The target is an OmpA-like domain-containing protein from Comamonadaceae.

Target sequence: MIYFDYNSSEIKPEGVELIDAHARFLIANKTRQVSLEGHTDERGGREFNLALGQKRAEAVRTRMRLQGVTDIQMEAVSFGKEKPAAAGNDDAAHAQNRRAEINYAR

Starting nanobody, numbered sequentially along the chain: QVQLVESGGGLVQAGGSLRLSCAASGSTFLLNIWGWYRQAPGKERELVAAIGFRFGSTYYADSVKGRFTISRDNAKNTVYLQMNSLKPEDTAVYYCAAQEKSGARRYWGQGTQVTVSS

Modelled complex:
């Protein structure tokens, strides 16, 4: 998982390493497909968080594309705040929910 | 512009099955994910299941996992929700939704009532 700070879609240094590892795998395996799924914590409206989640997923896709992955292997989608990883509204739950997931479709 | 039309709702006894359909028309090439949501009286609308437009990656809420199956027919621009082993707590208005690739717009159907009697 790639984690984000509050209200940010900027990829952190540790996230860059993880993304680049997946990108190398996808380049070597042209038939593999990945769903890049953006998420937010519960603060704010559904529409705002849908857009923020999409920006997070797109940030991951853009990094993978720069590494040489083509768009035919990637799909960027957003769940906004509607698919939390952690219940609750404390700082720990928020940090776990501010994420982009890299999920292989096959 | 995208229009979504649901069908397949109705009254069913607990343990029964229903299949919901959602047909999309218009600029469907702009979409990246389909979803089914439900809203019971006095409750917030919740995500039930979702499916990716290109690769068909699926998600299910824990409350329906193993009982509901989302699927799609891209040739018909239609997404389905097969609902098995229905429970009274599944009673709700079910809405089809679809999201644009930009993430800025979500389209909703009119909703279809599902009522599960004990």
């Amino acid at each position: 998982m790639i984690y984000f700070d509050y209200n940010s879609s900027e990829i952190k240094p540790e996230g860059v390493e993880l993304i680049d590892a997946h990108a190398r795998f996808l380049i070597a395996n042209k038939t593999r497909q990945v769903s890049l799924e953006g998420h937010t914590d519960e603060r704010g409206g559904r529409e705002f968080n849908l857009a923020l989640g999409q920006k997070r997923a797109e940030a991951v896709r853009t990094r993978m594309r720069l590494q040489g992955v083509t768009d035919i292997q990637m799909e960027a989608v957003s769940f906004g705040k509607e698919k939390p990883a952690a219940a609750g509204n404390d700082d720990a739950a928020h940090a776990q929910n501010r994420r982009a997931e890299i999920n292989y479709a096959r | 512009q995208v229009q979504l039309v649901e069908s397949g709702g109705g009254l069913v006894q607990a343990g029964g099955s229903l299949r919901l359909s959602c047909a999309a028309s218009g600029s469907t090439f702009l979409l990246n994910i389909w979803g089914w949501y439900r809203q019971a009286p006095g409750k917030e609308r919740e995500l039930v299941a979702a499916i990716g437009f290109r690769f068909g990656s699926t998600y299910y809420a824990d409350s329906v996992k193993g009982r509901f199956t989302i699927s799609r027919d891209n040739a018909k621009n239609t997404v389905y929700l097969q609902m098995n082993s229905l429970k009274p707590e599944d009673t709700a208005v079910y809405y089809c939704a679809a999201q644009e690739k930009s993430g800025a717009r979500r389209y909703w159907g009119q909703g279809t009532q599902v009522t599960v009697s004990s």

All structures and binding outcomes here are computed rather than measured.

The first mutant combines Ala50Leu and Phe55Tyr in CDR2. Ala50 packs on target Phe79, and Phe55 on target Gln33, Val34, Gln73, Met74, Glu75 and Ala105. The predicted binding verdict is strongly unfavorable. No reliable pose emerges; leucine may crowd Phe79, but the swaps cannot be separated.

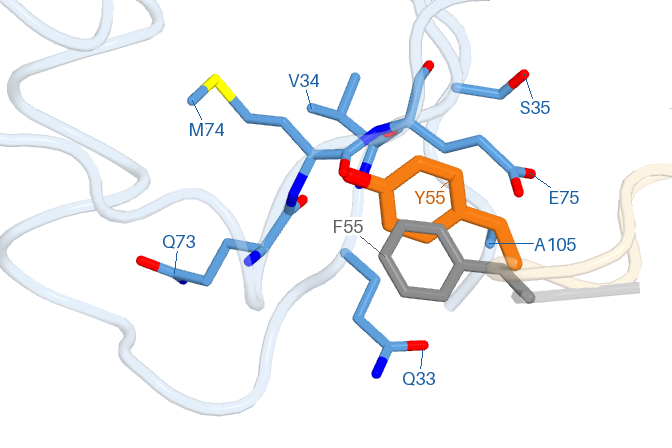
Phe55Tyr, overlaid on the earlier pose near target Gln33, Val34 and Glu75, with the old side chain gray, the new one orange and target residues blue. Here and below, any dashes link polar atoms that lie close in one sampled model; the text counts only contacts that most of the models share.

Asn32Ser and Ile33Glu alter CDR1. Asn32 hydrogen-bonds to target Gln54 and the Ala76 backbone, while Ile33 packs on target Val77 and Phe79. The pair may render the binder far less potent than the starting design, which remains the reference. The complex cannot be modelled confidently, perhaps because glutamate brings charge to a hydrophobic patch and serine has less reach.

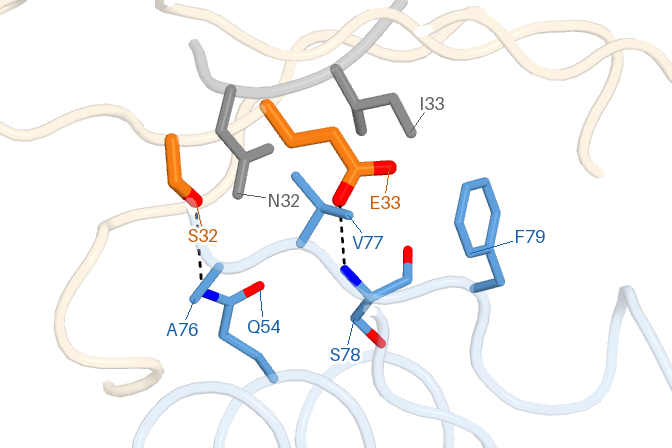
Asn32Ser and Ile33Glu near target Gln54, Ala76, Val77 and Phe79.

Next come Arg54Lys in CDR2 and Arg106Gln in CDR3. Arg54 hydrogen-bonds to the target backbone at Asp71, Met74 and Glu75; Arg106 packs on target Leu50 and forms a salt bridge with Glu82. With both swaps, the complex is expected to be less stable. Its pose is uncertain, but lysine offers fewer hydrogen-bond donors and glutamine lacks charge, so either could contribute.

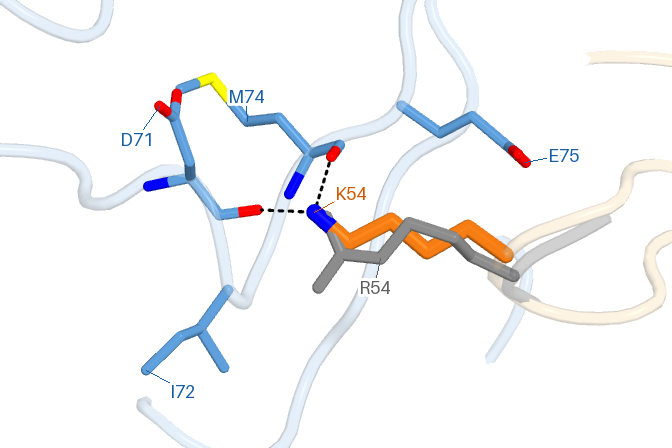
Arg54Lys near target Asp71, Ile72, Met74 and Glu75.

Phe55Leu and Ser57Asn change CDR2, where Phe55 lies across the target strands and Ser57 grazes target Ser35 and Ala105. The computed verdict is favorable, and this mutant becomes the reference. Leu55 packs on target Gln33, Val34 and Glu75, with a backbone hydrogen bond to Glu75, and Asn57 packs on Ser35 and Ala105. Binder Arg54 also reaches the target Ile72 backbone, suggesting that the loop seats better.

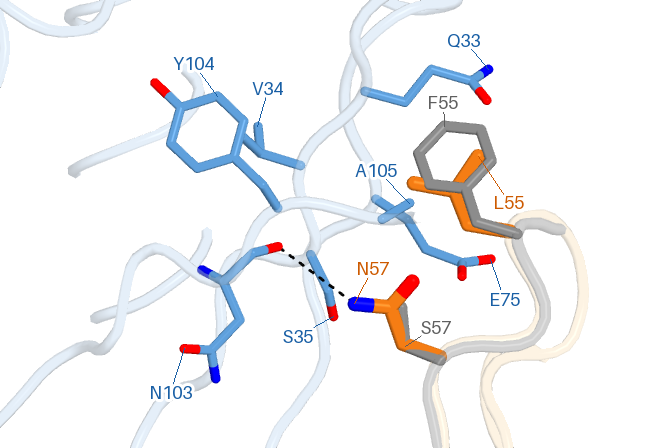
Phe55Leu and Ser57Asn near target Gln33, Val34, Ser35, Glu75 and Ala105.

Ser102Phe replaces a CDR3 residue that only brushes target Gln54. The swap may leave the binder about as potent as the reference, which stays. The ring packs on target Glu58, a charged partner that probably offers little hydrophobic reward.

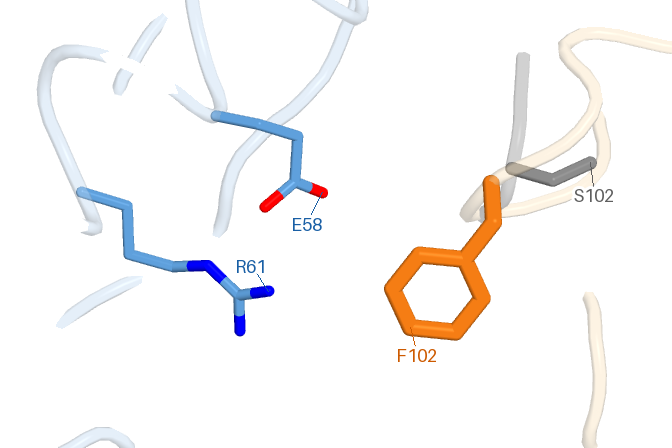
Ser102Phe near target Glu58 and Arg61.

Leu55Val and Asn57Ser shorten the side chains resting on target Gln33, Val34 and Glu75, and on Ser35 and Ala105, respectively. The modelled complex is about as stable as before, and the reference is unchanged. Val55 keeps leucine's contacts, while Ser57 makes only glancing ones. The earlier gain may therefore owe more to an aliphatic residue at 55 than to Asn57.

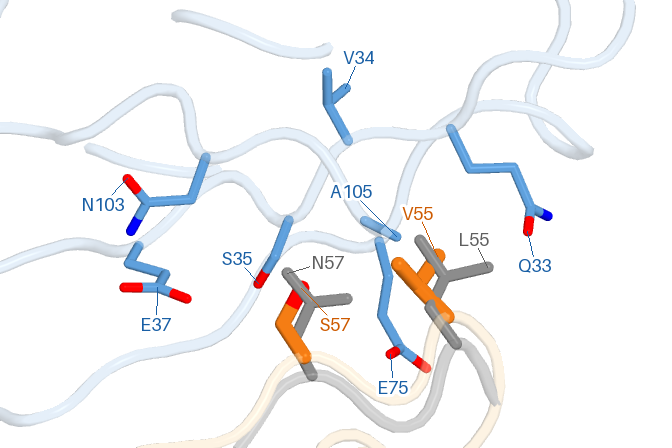
Leu55Val and Asn57Ser near target Gln33, Val34, Ser35 and Glu75.

Gly103Gln and Arg106Asn both fall in CDR3. Gly103 skims target Leu50, Ala51 and Gln54, and Arg106 pairs with target Glu82. The predicted verdict is strongly unfavorable. No dependable pose is found; asparagine cannot form the salt bridge, and glutamine may crowd the target helix.

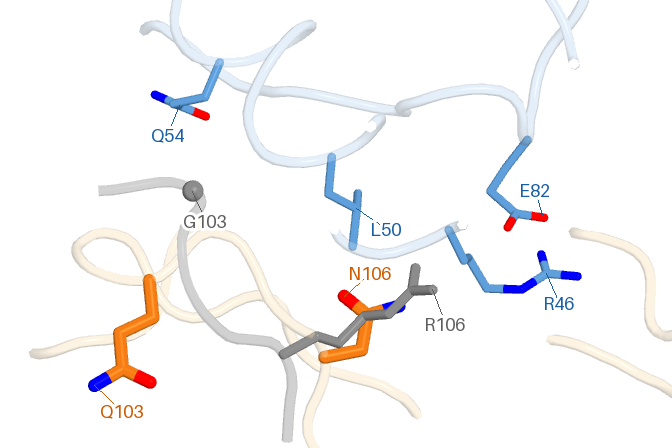
Arg106Asn and Gly103Gln near target Leu50, Gln54 and Glu82.

Another mutant joins Ala50Leu to Gly56Val in CDR2. Ala50 rests on target Phe79, while Gly56 has no consistent partner. These swaps may make the binder much less potent than the reference. Again the pose is unresolved. Both such outcomes with Leu50 in the binder suggest crowding, though valine could also strain a turn that needs glycine.

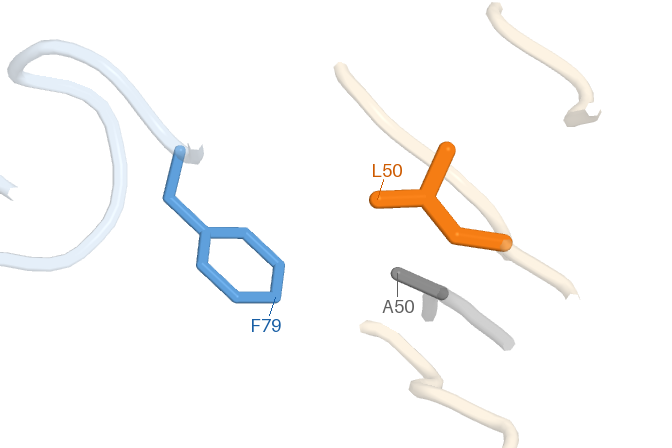
Ala50Leu beside target Phe79.

Ser102Phe is now paired with Gly103Ser, replacing residues that lightly touch the target helix around Gln54. The complex is predicted to be more stable, and both swaps enter the reference. Phe102 packs on target Glu58, Ser103 grazes target Ala51, and binder Ala104 gains packing on target Gln54. Since Ser102Phe alone was neutral, Ser103 probably helps position the loop, by itself or together with the ring.

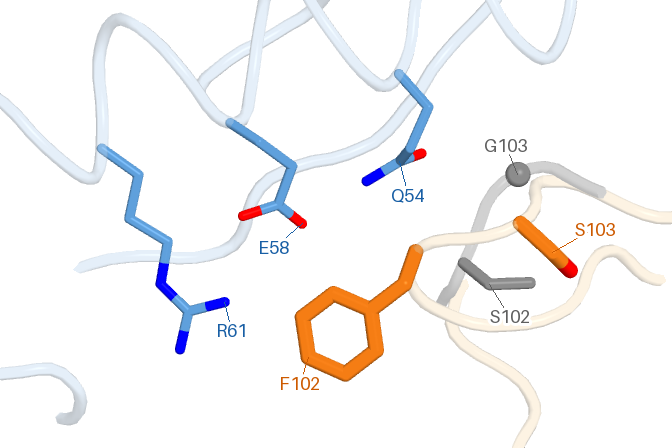
Ser102Phe and Gly103Ser near target Gln54, Glu58 and Arg61.

Tyr59Asn removes a CDR2 ring that packs on target Phe79 and Lys83. The computed verdict is unfavorable. Asn59 still touches both and adds a hydrogen bond to target Glu37, but binder Ala104 loses its packing on target Gln54. The new bond apparently cannot replace tyrosine's broad surface.

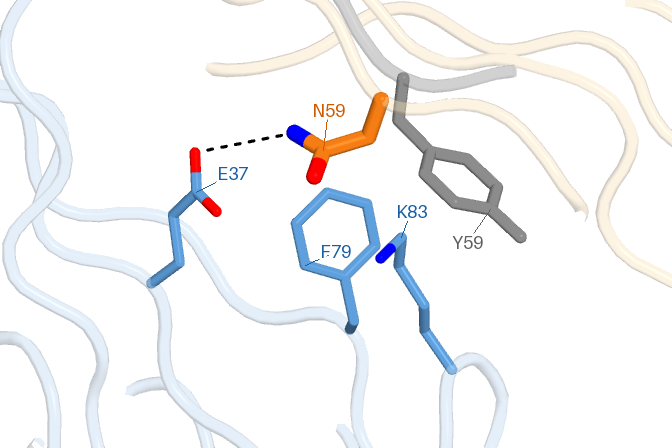
Tyr59Asn near target Glu37, Phe79 and Lys83.

Gly52Val adds a side chain where CDR2 scarcely meets target Glu75. It may render the binder far more potent, and it joins the reference. Val52 packs on target Glu75 and Val77, likely filling a gap over the strand. Binder Arg54 and Leu55 give up their backbone hydrogen bonds to Glu75, but Arg54 now forms a salt bridge with it.

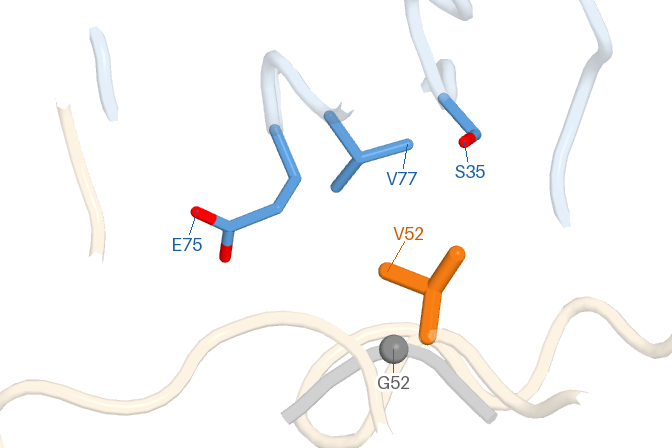
Gly52Val near target Ser35, Glu75 and Val77.

Ile33Leu in CDR1 comes with Lys101Arg in CDR3. Ile33 packs on target Val77 and Phe79, and Lys101 by now only grazes target Glu75. The complex is expected to be more stable, so this mutant becomes the reference. Leu33 retains the packing, Arg101 forms a salt bridge with Glu75, and binder Asn32 gains a hydrogen bond to it. Arginine's reach is a plausible cause, although neither swap is tested alone.

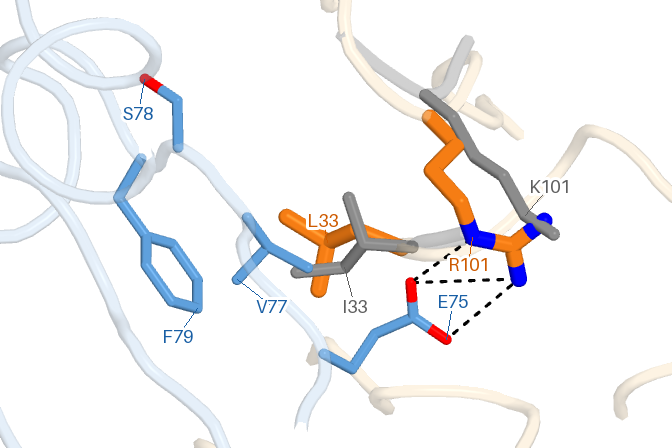
Ile33Leu and Lys101Arg near target Glu75, Val77 and Phe79.

Ala50Tyr and Phe102His follow. Ala50 sits on target Phe79, and Phe102 now just skims target Gln54, Glu58 and Arg61. The predicted verdict is strongly unfavorable. Tyr50 hydrogen-bonds to target Glu37 and Lys83, and His102 to Glu58, yet binder Val52 loses target Val77 and binder Arg54 loses the Met74 backbone. Bulk at 50 may push CDR2 off the strand.

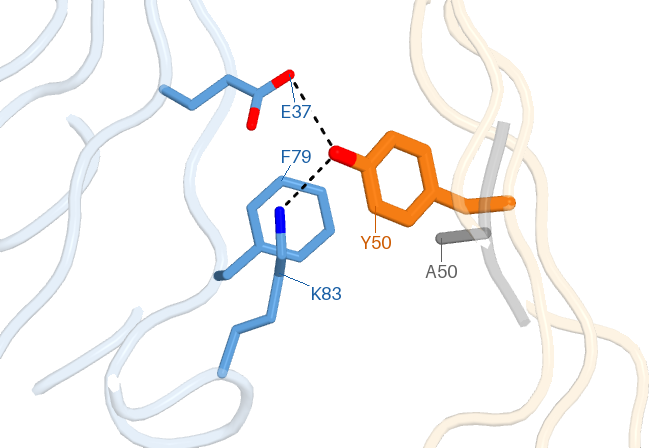
Ala50Tyr near target Glu37, Phe79 and Lys83.

Gly56Ser and Asn57Phe alter neighbors in CDR2. Gly56 has no regular contact, while Asn57 now hydrogen-bonds to the target backbone at Asn103 and Tyr104. The pair may leave the binder much less potent than the reference. Ser56 finds no partner, and Phe57 packs on target Val34, Ser35, Tyr104 and Ala105 without those bonds. Serine at 57 was tolerated earlier, so the ring's bulk or the missing glycine may matter more than the lost bonds.

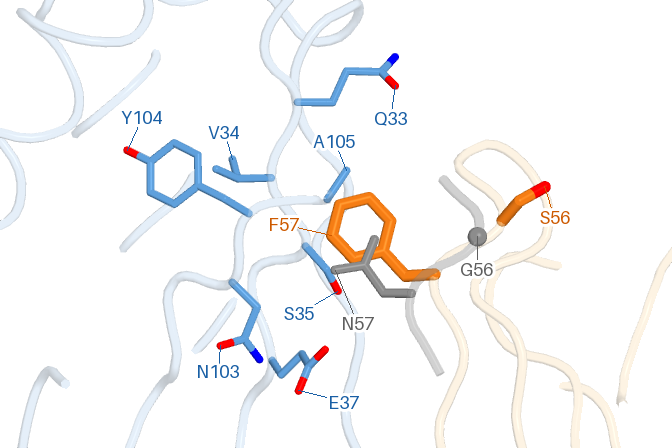
Asn57Phe and Gly56Ser near target Val34, Ser35, Asn103, Tyr104 and Ala105.

Phe102Gly and Arg106Ile replace a light contact with the target helix and the arginine holding target Leu50 and Glu82. The modelled complex is less stable. Gly102 still brushes the helix, but Ile106 has no lasting contact, and framework Tyr37 loses its hydrogen bond to target Glu82. Weaker anchoring at that glutamate is the likely cost.

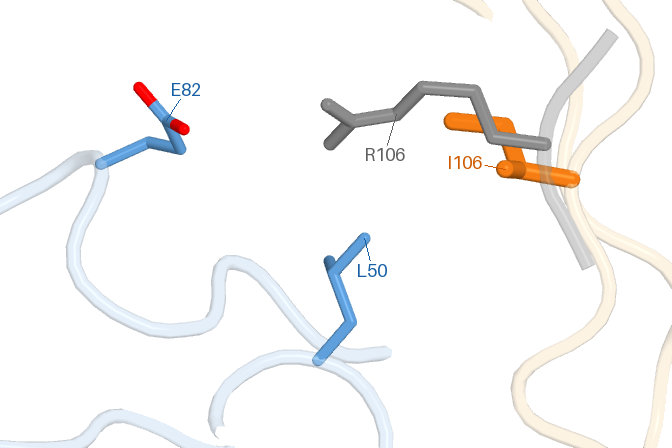
Arg106Ile near target Leu50 and Glu82.

Ala104Ser and Arg106His change CDR3 residues that both pack on target Leu50, with Ala104 also on target Gln54 and Arg106 bridging to Glu82. The computed verdict is strongly unfavorable. Ser104 shifts to target Ala51, and His106 keeps Leu50 but loses the salt bridge, while binder Tyr37 again loses its bond to Glu82. Histidine is probably too short and too weakly charged, and serine may suit Leu50 poorly.

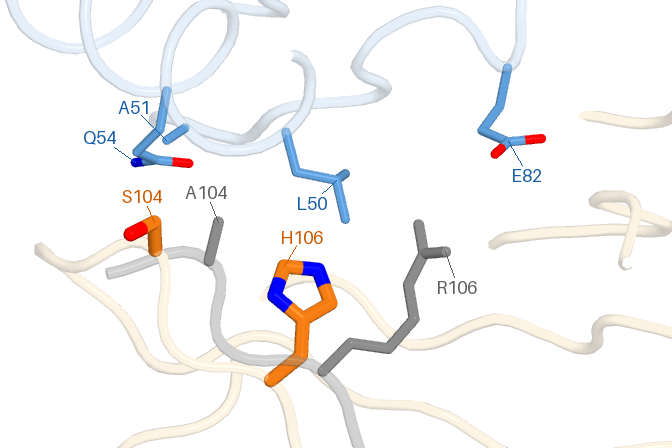
Ala104Ser and Arg106His near target Leu50, Ala51, Gln54 and Glu82.

Asn32Asp and Arg101Ser replace a hydrogen-bond donor and a salt-bridge partner of target Glu75. They may render the binder far less potent than the reference. Asp32 still packs on target Glu75 and Val77 but puts negative charge beside the glutamate, and Ser101 hardly reaches it. Repulsion and lost attraction probably add up.

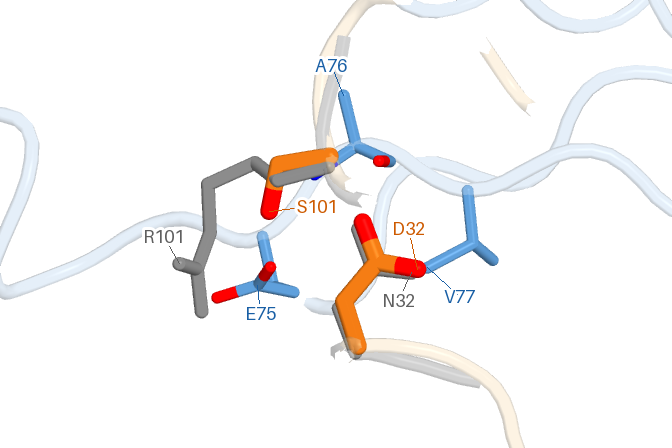
Asn32Asp and Arg101Ser near target Glu75, Ala76 and Val77.

The best design carries Ile33Leu, Gly52Val, Phe55Leu, Ser57Asn, Lys101Arg, Ser102Phe and Gly103Ser. It has a confidently modelled interface and is predicted to bind far better than the start.

Final sequence: QVQLVESGGGLVQAGGSLRLSCAASGSTFLLNLWGWYRQAPGKERELVAAIVFRLGNTYYADSVKGRFTISRDNAKNTVYLQMNSLKPEDTAVYYCAAQERFSARRYWGQGTQVTVSS

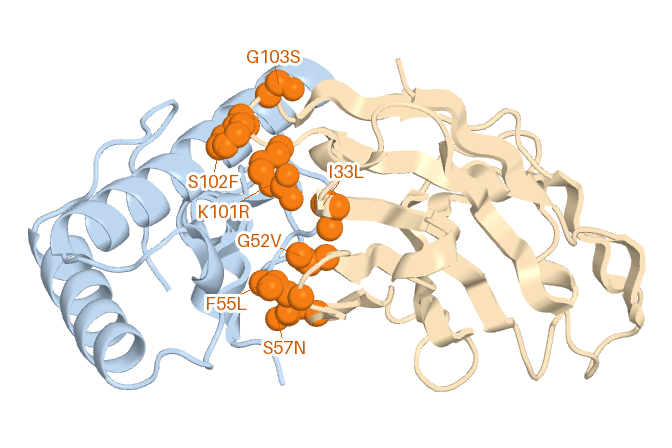
The whole final complex, with the target pale blue, the binder pale orange and the changed side chains as orange spheres.

Against this target, the predictions favor hydrophobic cover for Val77 and Phe79 and positive partners for Glu75 and Glu82. On the binder, Leu33 and Val52 supply that cover, with Val52 the clearest single gain, alongside a small Ala50 and an aromatic Tyr59. Arg54, Arg101 and neutral Asn32 surround target Glu75, and Arg54 also bonds to the target backbone. Arg106 and Tyr37 hold target Glu82. Binder position 55 suits leucine or valine, 57 a small polar residue, and 103 and 104 small side chains against the target helix.

The predictions disfavor bulk at binder positions 50, 57 and 103, acidic residues at 32 and 33, and replacing Gly56 or Arg106, although these warnings all come from paired swaps. They also suggest that new hydrogen bonds do not pay when they cost existing packing.